# Tuning a minibinder against mAFB alternative from Neisseria

The starting design was a helical minibinder of 91 residues, modelled against the Neisseria protein mAFB alternative, or possibly a single domain of it. Every structure and binding outcome described here came from computer prediction, not from measurement.

Target sequence: MSLTVDGEMAGGNRPPKSITSNSKADASTQPSLQAQLIGEQISSGHAYNKHVIRQQEFTDLNINSPADFARHIENIVSHPTNMKELPRGRTAYWDDKTGTIVIRDKNSDDGGTAFRPTSGKKYYDDL

Starting binder: MSKEELLEYIEKAMKAKDGHPIVAMNLFSKEYVEKMSLKELEELLRTVRELEKEADRMEDEEEKKFMKDFLKDVREYVEEKIEKLKKEAAQ

Predicted starting complex, target first:
Amino acid sequence: MSLTVDGEMAGGNRPPKSITSNSKADASTQPSLQAQLIGEQISSGHAYNKHVIRQQEFTDLNINSPADFARHIENIVSHPTNMKELPRGRTAYWDDKTGTIVIRDKNSDDGGTAFRPTSGKKYYDDL
Amino acid sequence: MSKEELLEYIEKAMKAKDGHPIVAMNLFSKEYVEKMSLKELEELLRTVRELEKEADRMEDEEEKKFMKDFLKDVREYVEEKIEKLKKEAAQ
């Protein structure tokens, strides 16, 4: 469900939106904003240059800008196939559809990482 | 754990395909840290601090970053675990 206050802005760099919550619709609004912020942080860090640009891991998904990568991460964090907690307050999110892992680390300078491991879901399962 | 053993672990993790210090630390925790006594943890902490000093002298910037991120992560986790064990022993 899309809320009027979630922002209908797609594509490009978008500023974080102020949340005008109401409690009926709002569990999805809060996770969506957090997911958006996670995506923006990781995409602006090392992972974009390493995994999108240098390693060309996402060309088949037409991810070729920081905004595309942020949206991809946001979608995975919002609707993961699997997720689990790791030591030191980190979270791993797995997406079967694209074979992408997202690791959120709120204590790191760039918020974590996202990439497509060559061993697929086994990499996630072994965490 | 000796300094040589820890360094060998880190170098293997650094060279692994898809290696990442967060993942390396998670696996290290499962295999070693979670099985360690207080005394072994205190020894590991000393080893980690020693390697942190040596990491400052590394030439390759990506390897240095991996090493420093991993070691900081292990140090903080081990410190937290030592505190927990000492609190439980004081009861």
């Amino acid at each position: 469900m899309s809320l009027t206050v979630d922002g209908e802005m797609a594509g490009g760099n978008r500023p974080p939106k102020s949340i005008t919550s109401n409690s009926k619709a709002d569990a999805s609004t809060q996770p969506s904003l957090q997911a958006q912020l996670i995506g923006e942080q990781i995409s602006s860090g090392h992972a974009y240059n390493k995994h999108v640009i240098r390693q060309q891991e996402f060309t088949d998904l037409n991810i070729n800008s920081p905004a595309d990568f942020a949206r991809h991460i946001e979608n995975i964090v919002s609707h993961p196939t699997n997720m689990k907690e790791l030591p030191r307050g980190r979270t791993a999110y797995w997406d079967d559809k694209t074979g992408t892992i997202v690791i959120r680390d709120k204590n790191s300078d760039d918020g974590g990482t996202a990439f497509r491991p060559t061993s697929g879901k086994k990499y996630y399962d072994d965490l | 754990m000796s300094k040589e053993e820890l360094l060998e672990y880190i170098e293997k993790a650094m060279k692994a395909k898809d290696g990442h210090p967060i993942v390396a630390m998670n696996l290290f925790s499962k295999e070693y840290v979670e099985k360690m006594s207080l005394k072994e943890l205190e020894e590991l902490l000393r080893t980690v601090r020693e390697l942190e000093k040596e990491a400052d002298r590394m030439e390759d910037e990506e390897e240095k970053k991996f090493m420093k991120d991993f070691l900081k992560d292990v140090r903080e986790y081990v410190e937290e675990k030592i505190e927990k064990l000492k609190k439980e022993a004081a009861q």

The binder met the target with a loop and two helices. In the loop, K17 and D18 lay against target T118, D18 also reached target P117 and Y123, and H20 rested on target T113. From helix 2, I22 packed against target R90, I103 and D105, V23 against Y123 and L127, and M25 against R88, while K30 hydrogen-bonded to the end of the target chain. Helix 4 brought D73, E76 and Y77 to the region around target R88, and E62 paired with target R54.

Each variant was made from the current lead, the best design up to that point, and compared with it.

## 1. H20F

Replacing binder H20 with phenylalanine made predicted binding much weaker. The loop histidine had rested on target T113, whereas the variant had no reliable pose. Phenylalanine keeps a flat ring but is larger and cannot hydrogen-bond, so this site may need a compact, polar ring.

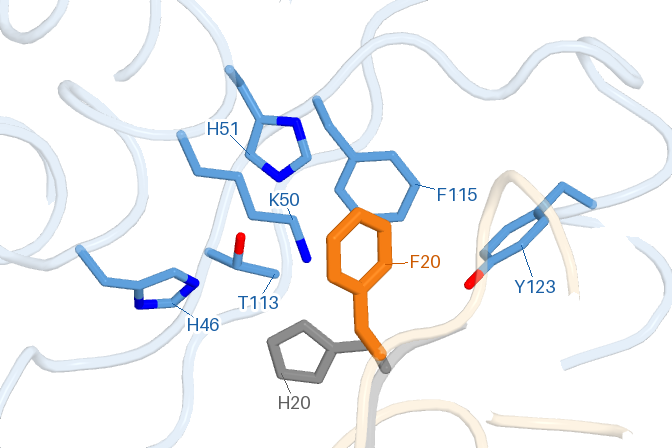
H20F near target H51, T113 and F115, with the old side chain in gray, the new one in orange and target residues in blue. In every panel, a dashed line is a polar contact in that particular model; only those that persist from model to model count as bonds in the text.

## 2. D18N

D18N weakened predicted binding. In the binder's loop, D18 had hydrogen-bonded to both the side chain and the backbone of target T118. N18 packed on target F115 and P117 and kept its backbone bond to Y123, but lost the T118 bonds. The similarly sized amide was probably a poorer acceptor than the carboxylate.

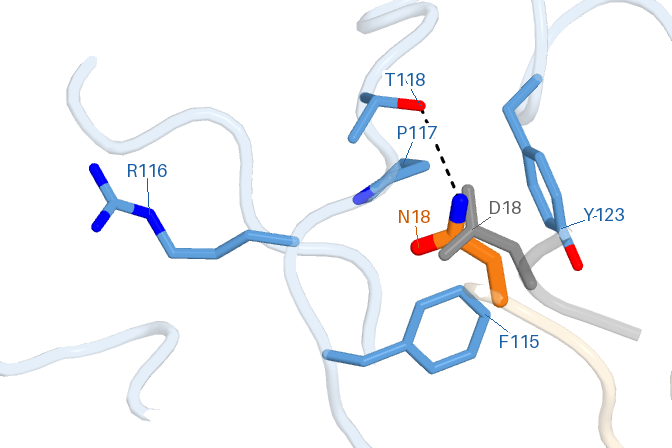
D18N beside target F115, P117, T118 and Y123.

## 3. N26W

With N26W, predicted binding fell sharply. Binder N26, on helix 2, had only grazed target L86, P87 and L127, and the tryptophan variant could not be placed with confidence. Those nonpolar neighbours might seem to invite a large ring, but there was probably no room for one.

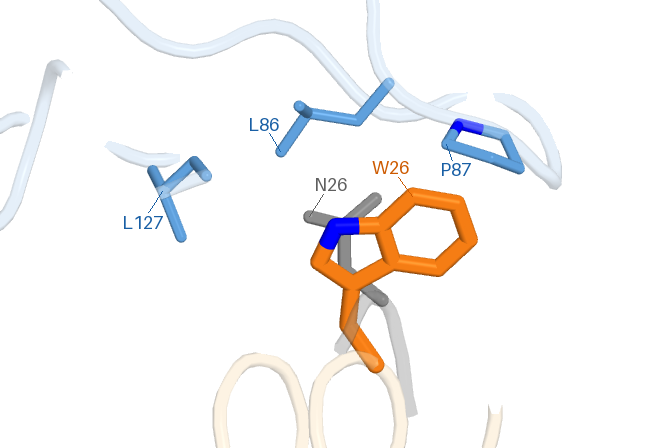
N26W next to target L86, P87 and L127.

## 4. M25A

The M25A variant was predicted to bind more weakly. M25 on binder helix 2 had packed against target R88, and with alanine no dependable pose emerged. Arginine has a hydrocarbon stem that nonpolar groups can cover, and a lone methyl was likely too short to do so.

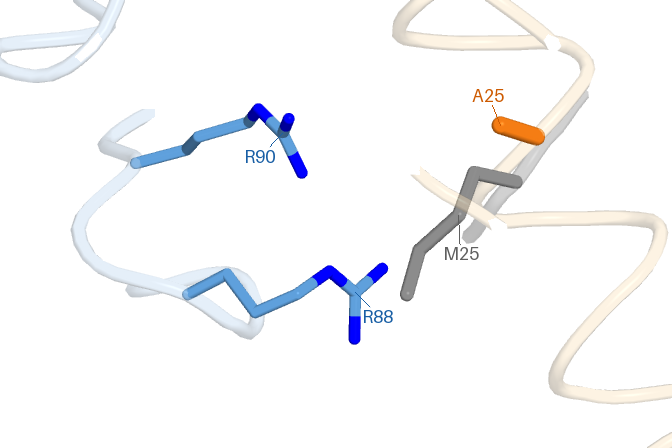
M25A facing target R88 and R90.

## 5. K17H and Y77P

Together, K17H and Y77P gave weaker predicted binding. In the binder's loop, H17 kept the lysine's contact with target T118 and added hydrogen bonds to target Q55 and E57. On helix 4, P77 lost the tyrosine's packing against target P87 and R88, and binder M25 also came off R88. Proline tends to disrupt helices, but the effects of the two replacements could not be separated.

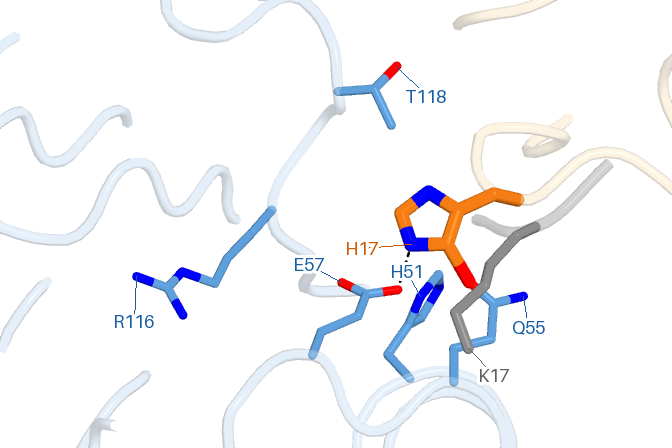
K17H near target Q55, E57 and T118, with the old binder laid onto the new pose.

## 6. N26S

N26S strengthened predicted binding and became the current lead. Binder S26 still brushed target P87 and L86 but no longer reached L127, and binder K30 lost its hydrogen bond to the L127 backbone. These contacts do not explain the gain. Taken with the tryptophan result, it suggests a tight spot that suits a small residue.

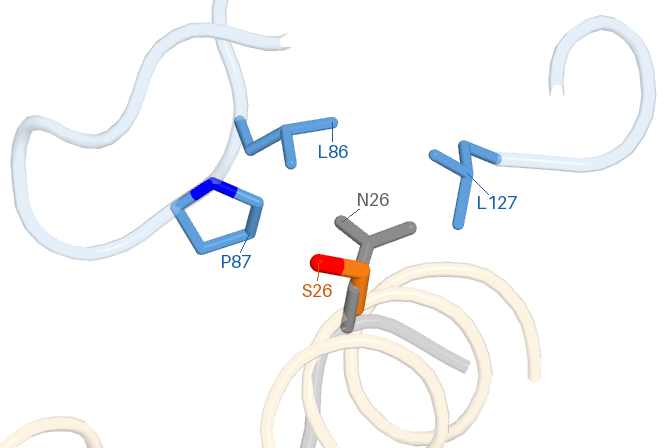
N26S alongside target L86, P87 and L127.

## 7. I22E

Predicted binding was far weaker after I22E. The glutamate on binder helix 2 packed against target R90 and I103, as the isoleucine had, but formed no salt bridge with the arginine. Burying an unpaired charge against nonpolar I103, close to the target's acidic D105, was probably costly.

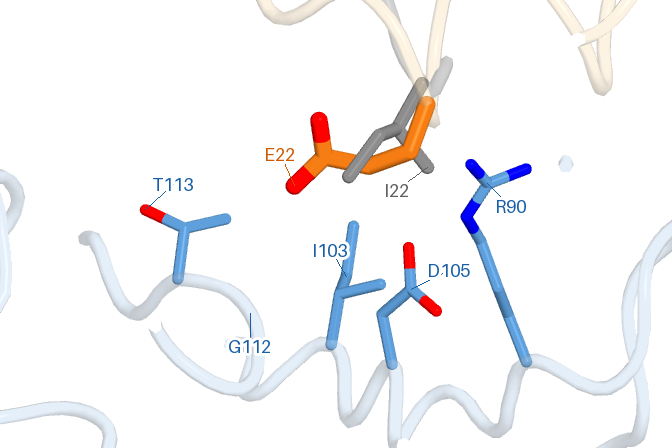
I22E among target R90, I103 and D105.

## 8. D18F

D18F caused a large drop in predicted binding, and the variant had no trustworthy pose. Binder D18 had packed against target P117, T118 and Y123 while hydrogen-bonding to T118. A phenyl ring cannot make those side-chain bonds and may also have crowded the target's loop.

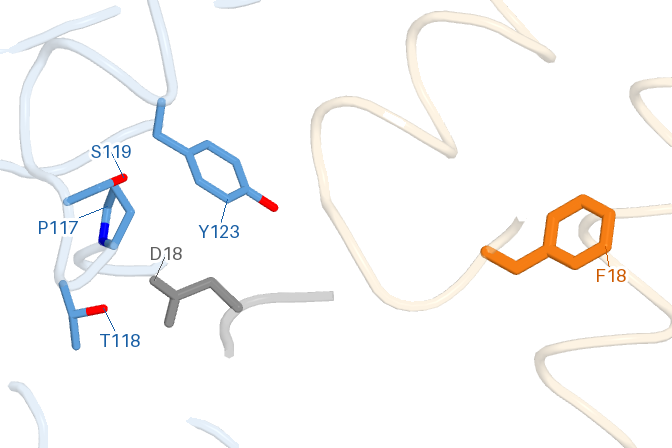
D18F near target P117, T118 and Y123, with the variant laid onto the earlier design's pose.

## 9. K17W

Putting tryptophan in place of binder K17 lowered predicted binding. The lysine had rested on target T118, whereas W17 packed on target Y123 and bonded to it through the backbone. Neighbouring binder D18 gained a backbone bond to target K50, but lost its hold on P117 and T118 and sat near the like charge of target E57. The bulky ring seems to have shifted the loop out of a better arrangement.

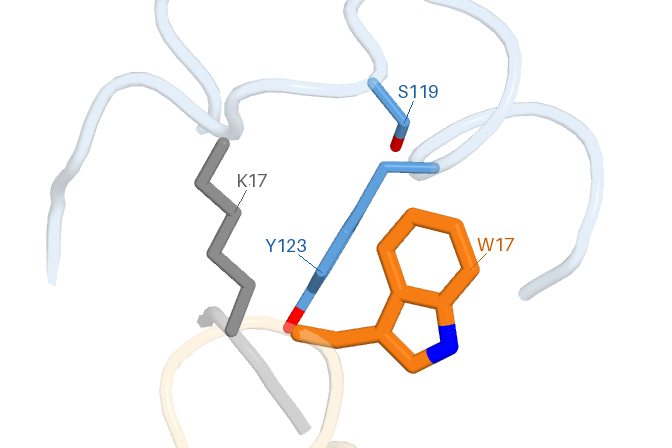
K17W beside target S119 and Y123, with the old binder laid onto the new pose.

## 10. D18N

Tried again, now in the lead carrying S26, D18N once more gave weaker predicted binding. This time binder N18 kept the hydrogen bond to the backbone of target T118 and packed against F115, P117 and Y123. The bond to the T118 side chain was missing in both asparagine variants, which suggests that it mattered.

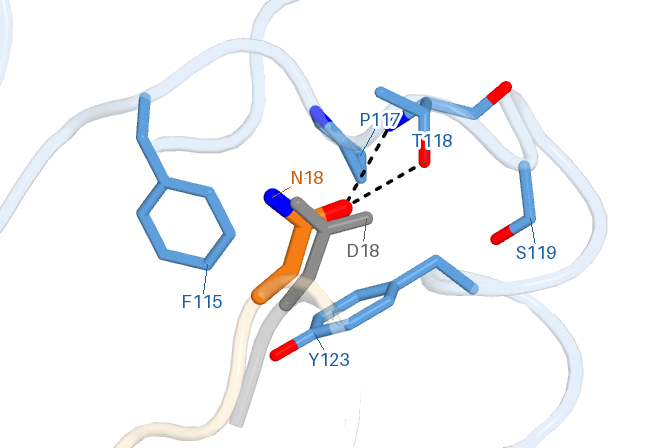
D18N with target F115, P117, T118 and Y123.

## 11. E76Y

Predicted binding suffered heavily with E76Y. On binder helix 4, E76 had packed against target R88 and formed a salt bridge with it, and the tyrosine variant found no convincing pose. An aromatic ring can stack on arginine, but here that apparently could not replace the opposite charge.

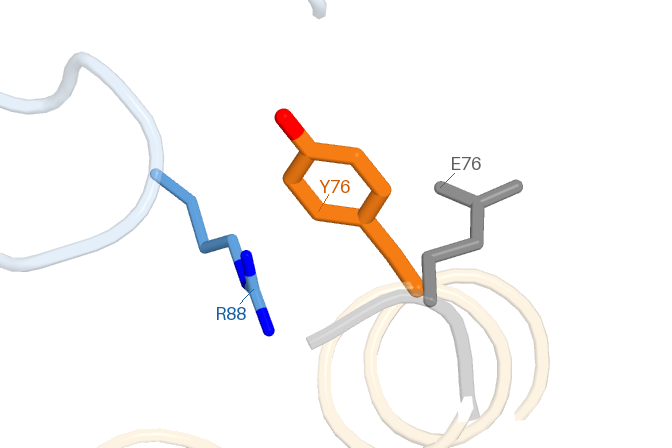
E76Y opposite target R88.

## 12. I22H

I22H left predicted binding much weaker. The binder's isoleucine had fitted against target R90 and I103, while histidine yielded no reliable complex. Both a charged and a polar aromatic residue had now fared poorly here, pointing to a preference for aliphatic packing.

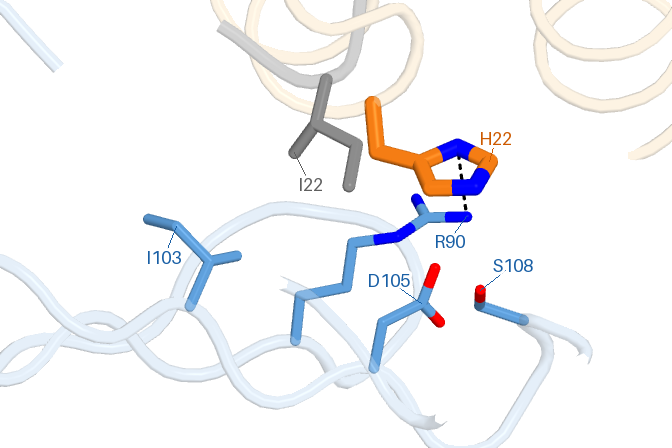
I22H near target R90, I103 and D105.

## 13. K65Y

The K65Y variant was predicted to bind far more weakly and could not be positioned confidently. Binder K65, on helix 4, had made no lasting contact with the target, so no lost interaction accounts for the result. The ring may have crowded the interface or disturbed the binder itself.

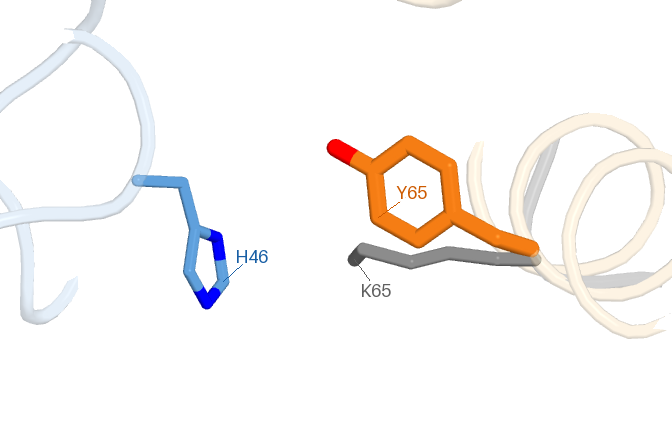
K65Y near target H46, with the variant laid onto the earlier design's pose.

## 14. D73E

D73E greatly weakened predicted binding. From binder helix 4, D73 had formed salt bridges with target R88 and R90, but the glutamate variant's pose was uncertain. Since the charge was unchanged, the extra methylene probably put the carboxylate in a poor position to engage both arginines.

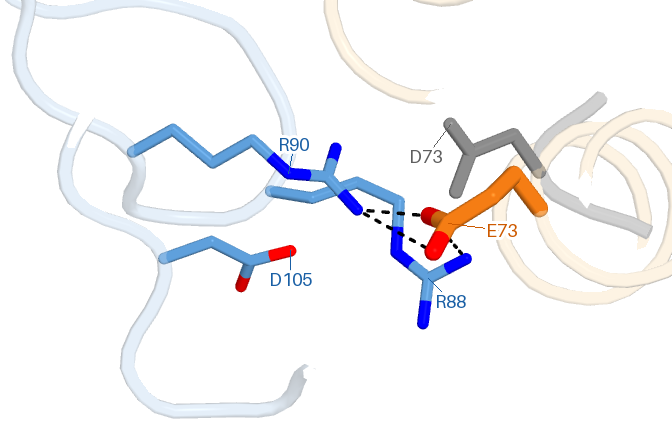
D73E by target R88, R90 and D105.

## 15. Y77T

Weaker predicted binding followed Y77T. The tyrosine on binder helix 4 had covered target P87 and R88, whereas threonine only skimmed R88. Binder D73 also lost its salt bridge to that arginine. The broad ring may therefore both supply packing and help hold R88 in place.

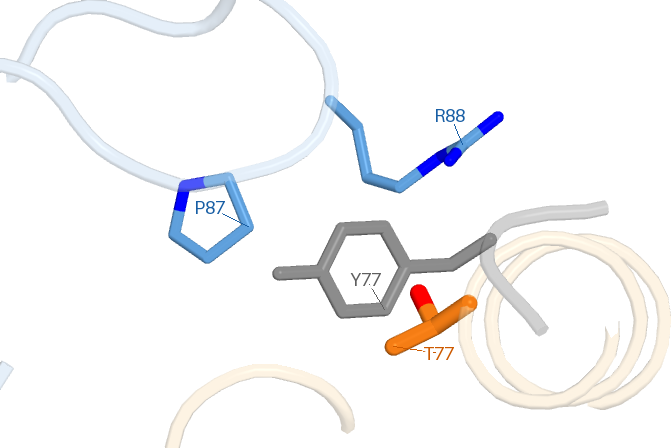
Y77T next to target P87 and R88.

## 16. M14I and E31Y

The pair M14I and E31Y produced stronger predicted binding, and both were carried into the new lead. Binder position 14, on helix 1, had no persistent target contact before or after. On helix 2, Y31 lightly touched target D126, where E31 had made no stable contact, and binder M25 loosened from target R88. Removing a negative charge near D126 or changing the binder's internal packing might have helped, but the contacts offer little explanation and neither replacement was tested alone.

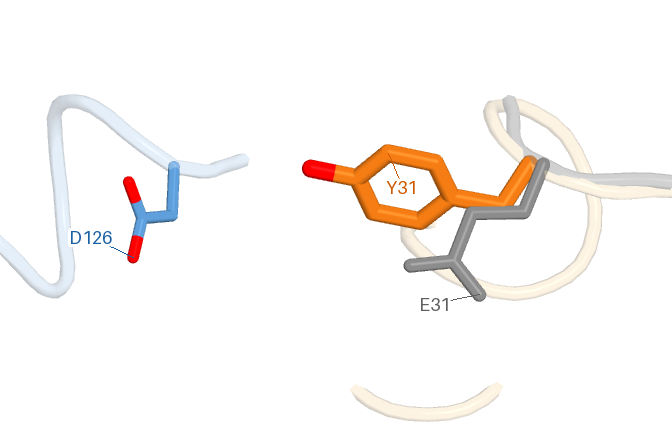
E31Y near target D126.

## 17. M25L

With M25L, predicted binding grew stronger and the variant took the lead. Binder M25 had by then been only brushing target R88 and R90, whereas L25 packed against P87 and R88. Leucine is less flexible than methionine and reaches farther than alanine, which plausibly made it a steadier cover for this surface.

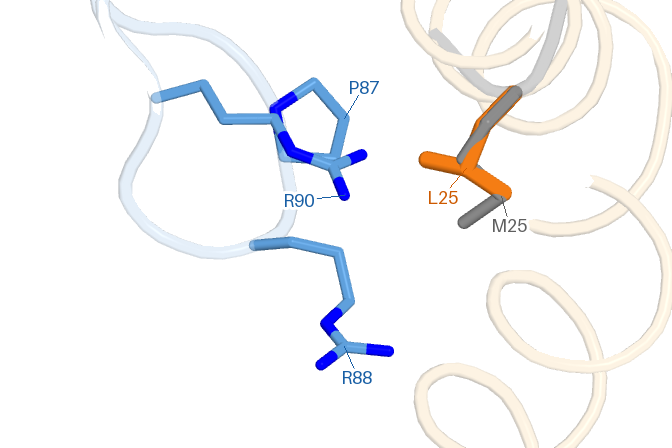
M25L against target P87, R88 and R90.

## The final design

The best design combined M14I, M25L, N26S and E31Y. Its predicted binding was much stronger than that of the starting design, and its interface was modelled with confidence. In that model, binder H20 also hydrogen-bonded to target H51 and packed on F115, while binder L27 and S29 rested on target L127 and P87, respectively.

Final binder: MSKEELLEYIEKAIKAKDGHPIVALSLFSKYYVEKMSLKELEELLRTVRELEKEADRMEDEEEKKFMKDFLKDVREYVEEKIEKLKKEAAQ

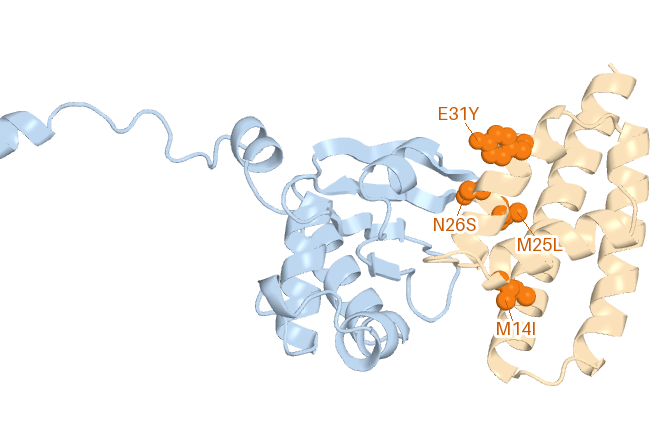
The whole final complex, with the target in pale blue, the binder in pale orange and side chains that differ from the start as orange spheres.

## What this target wants from a binder

Around target P87, R88 and R90, the predictions favored acidic partners supported by close packing. That meant a short aspartate at binder position 73, glutamate at 76, a broad tyrosine ring at 77 and leucine at 25. Nearby, they preferred aliphatic isoleucine at binder position 22, against target I103, and a small serine at 26.

In the binder's loop, they favored aspartate at 18 for hydrogen bonding to target T118, histidine at 20 near target H51 and T113, and lysine over tryptophan at 17. I14 and Y31 were supported only as a pair.

The changes to avoid, by these predictions, were large aromatic replacements at binder positions 17, 18, 20, 26, 65 and 76, polar groups at 22, and much smaller side chains at 25 or 77. Even the conservative D18N and D73E were disfavored, so both the charge and the reach of an acidic residue appeared to matter.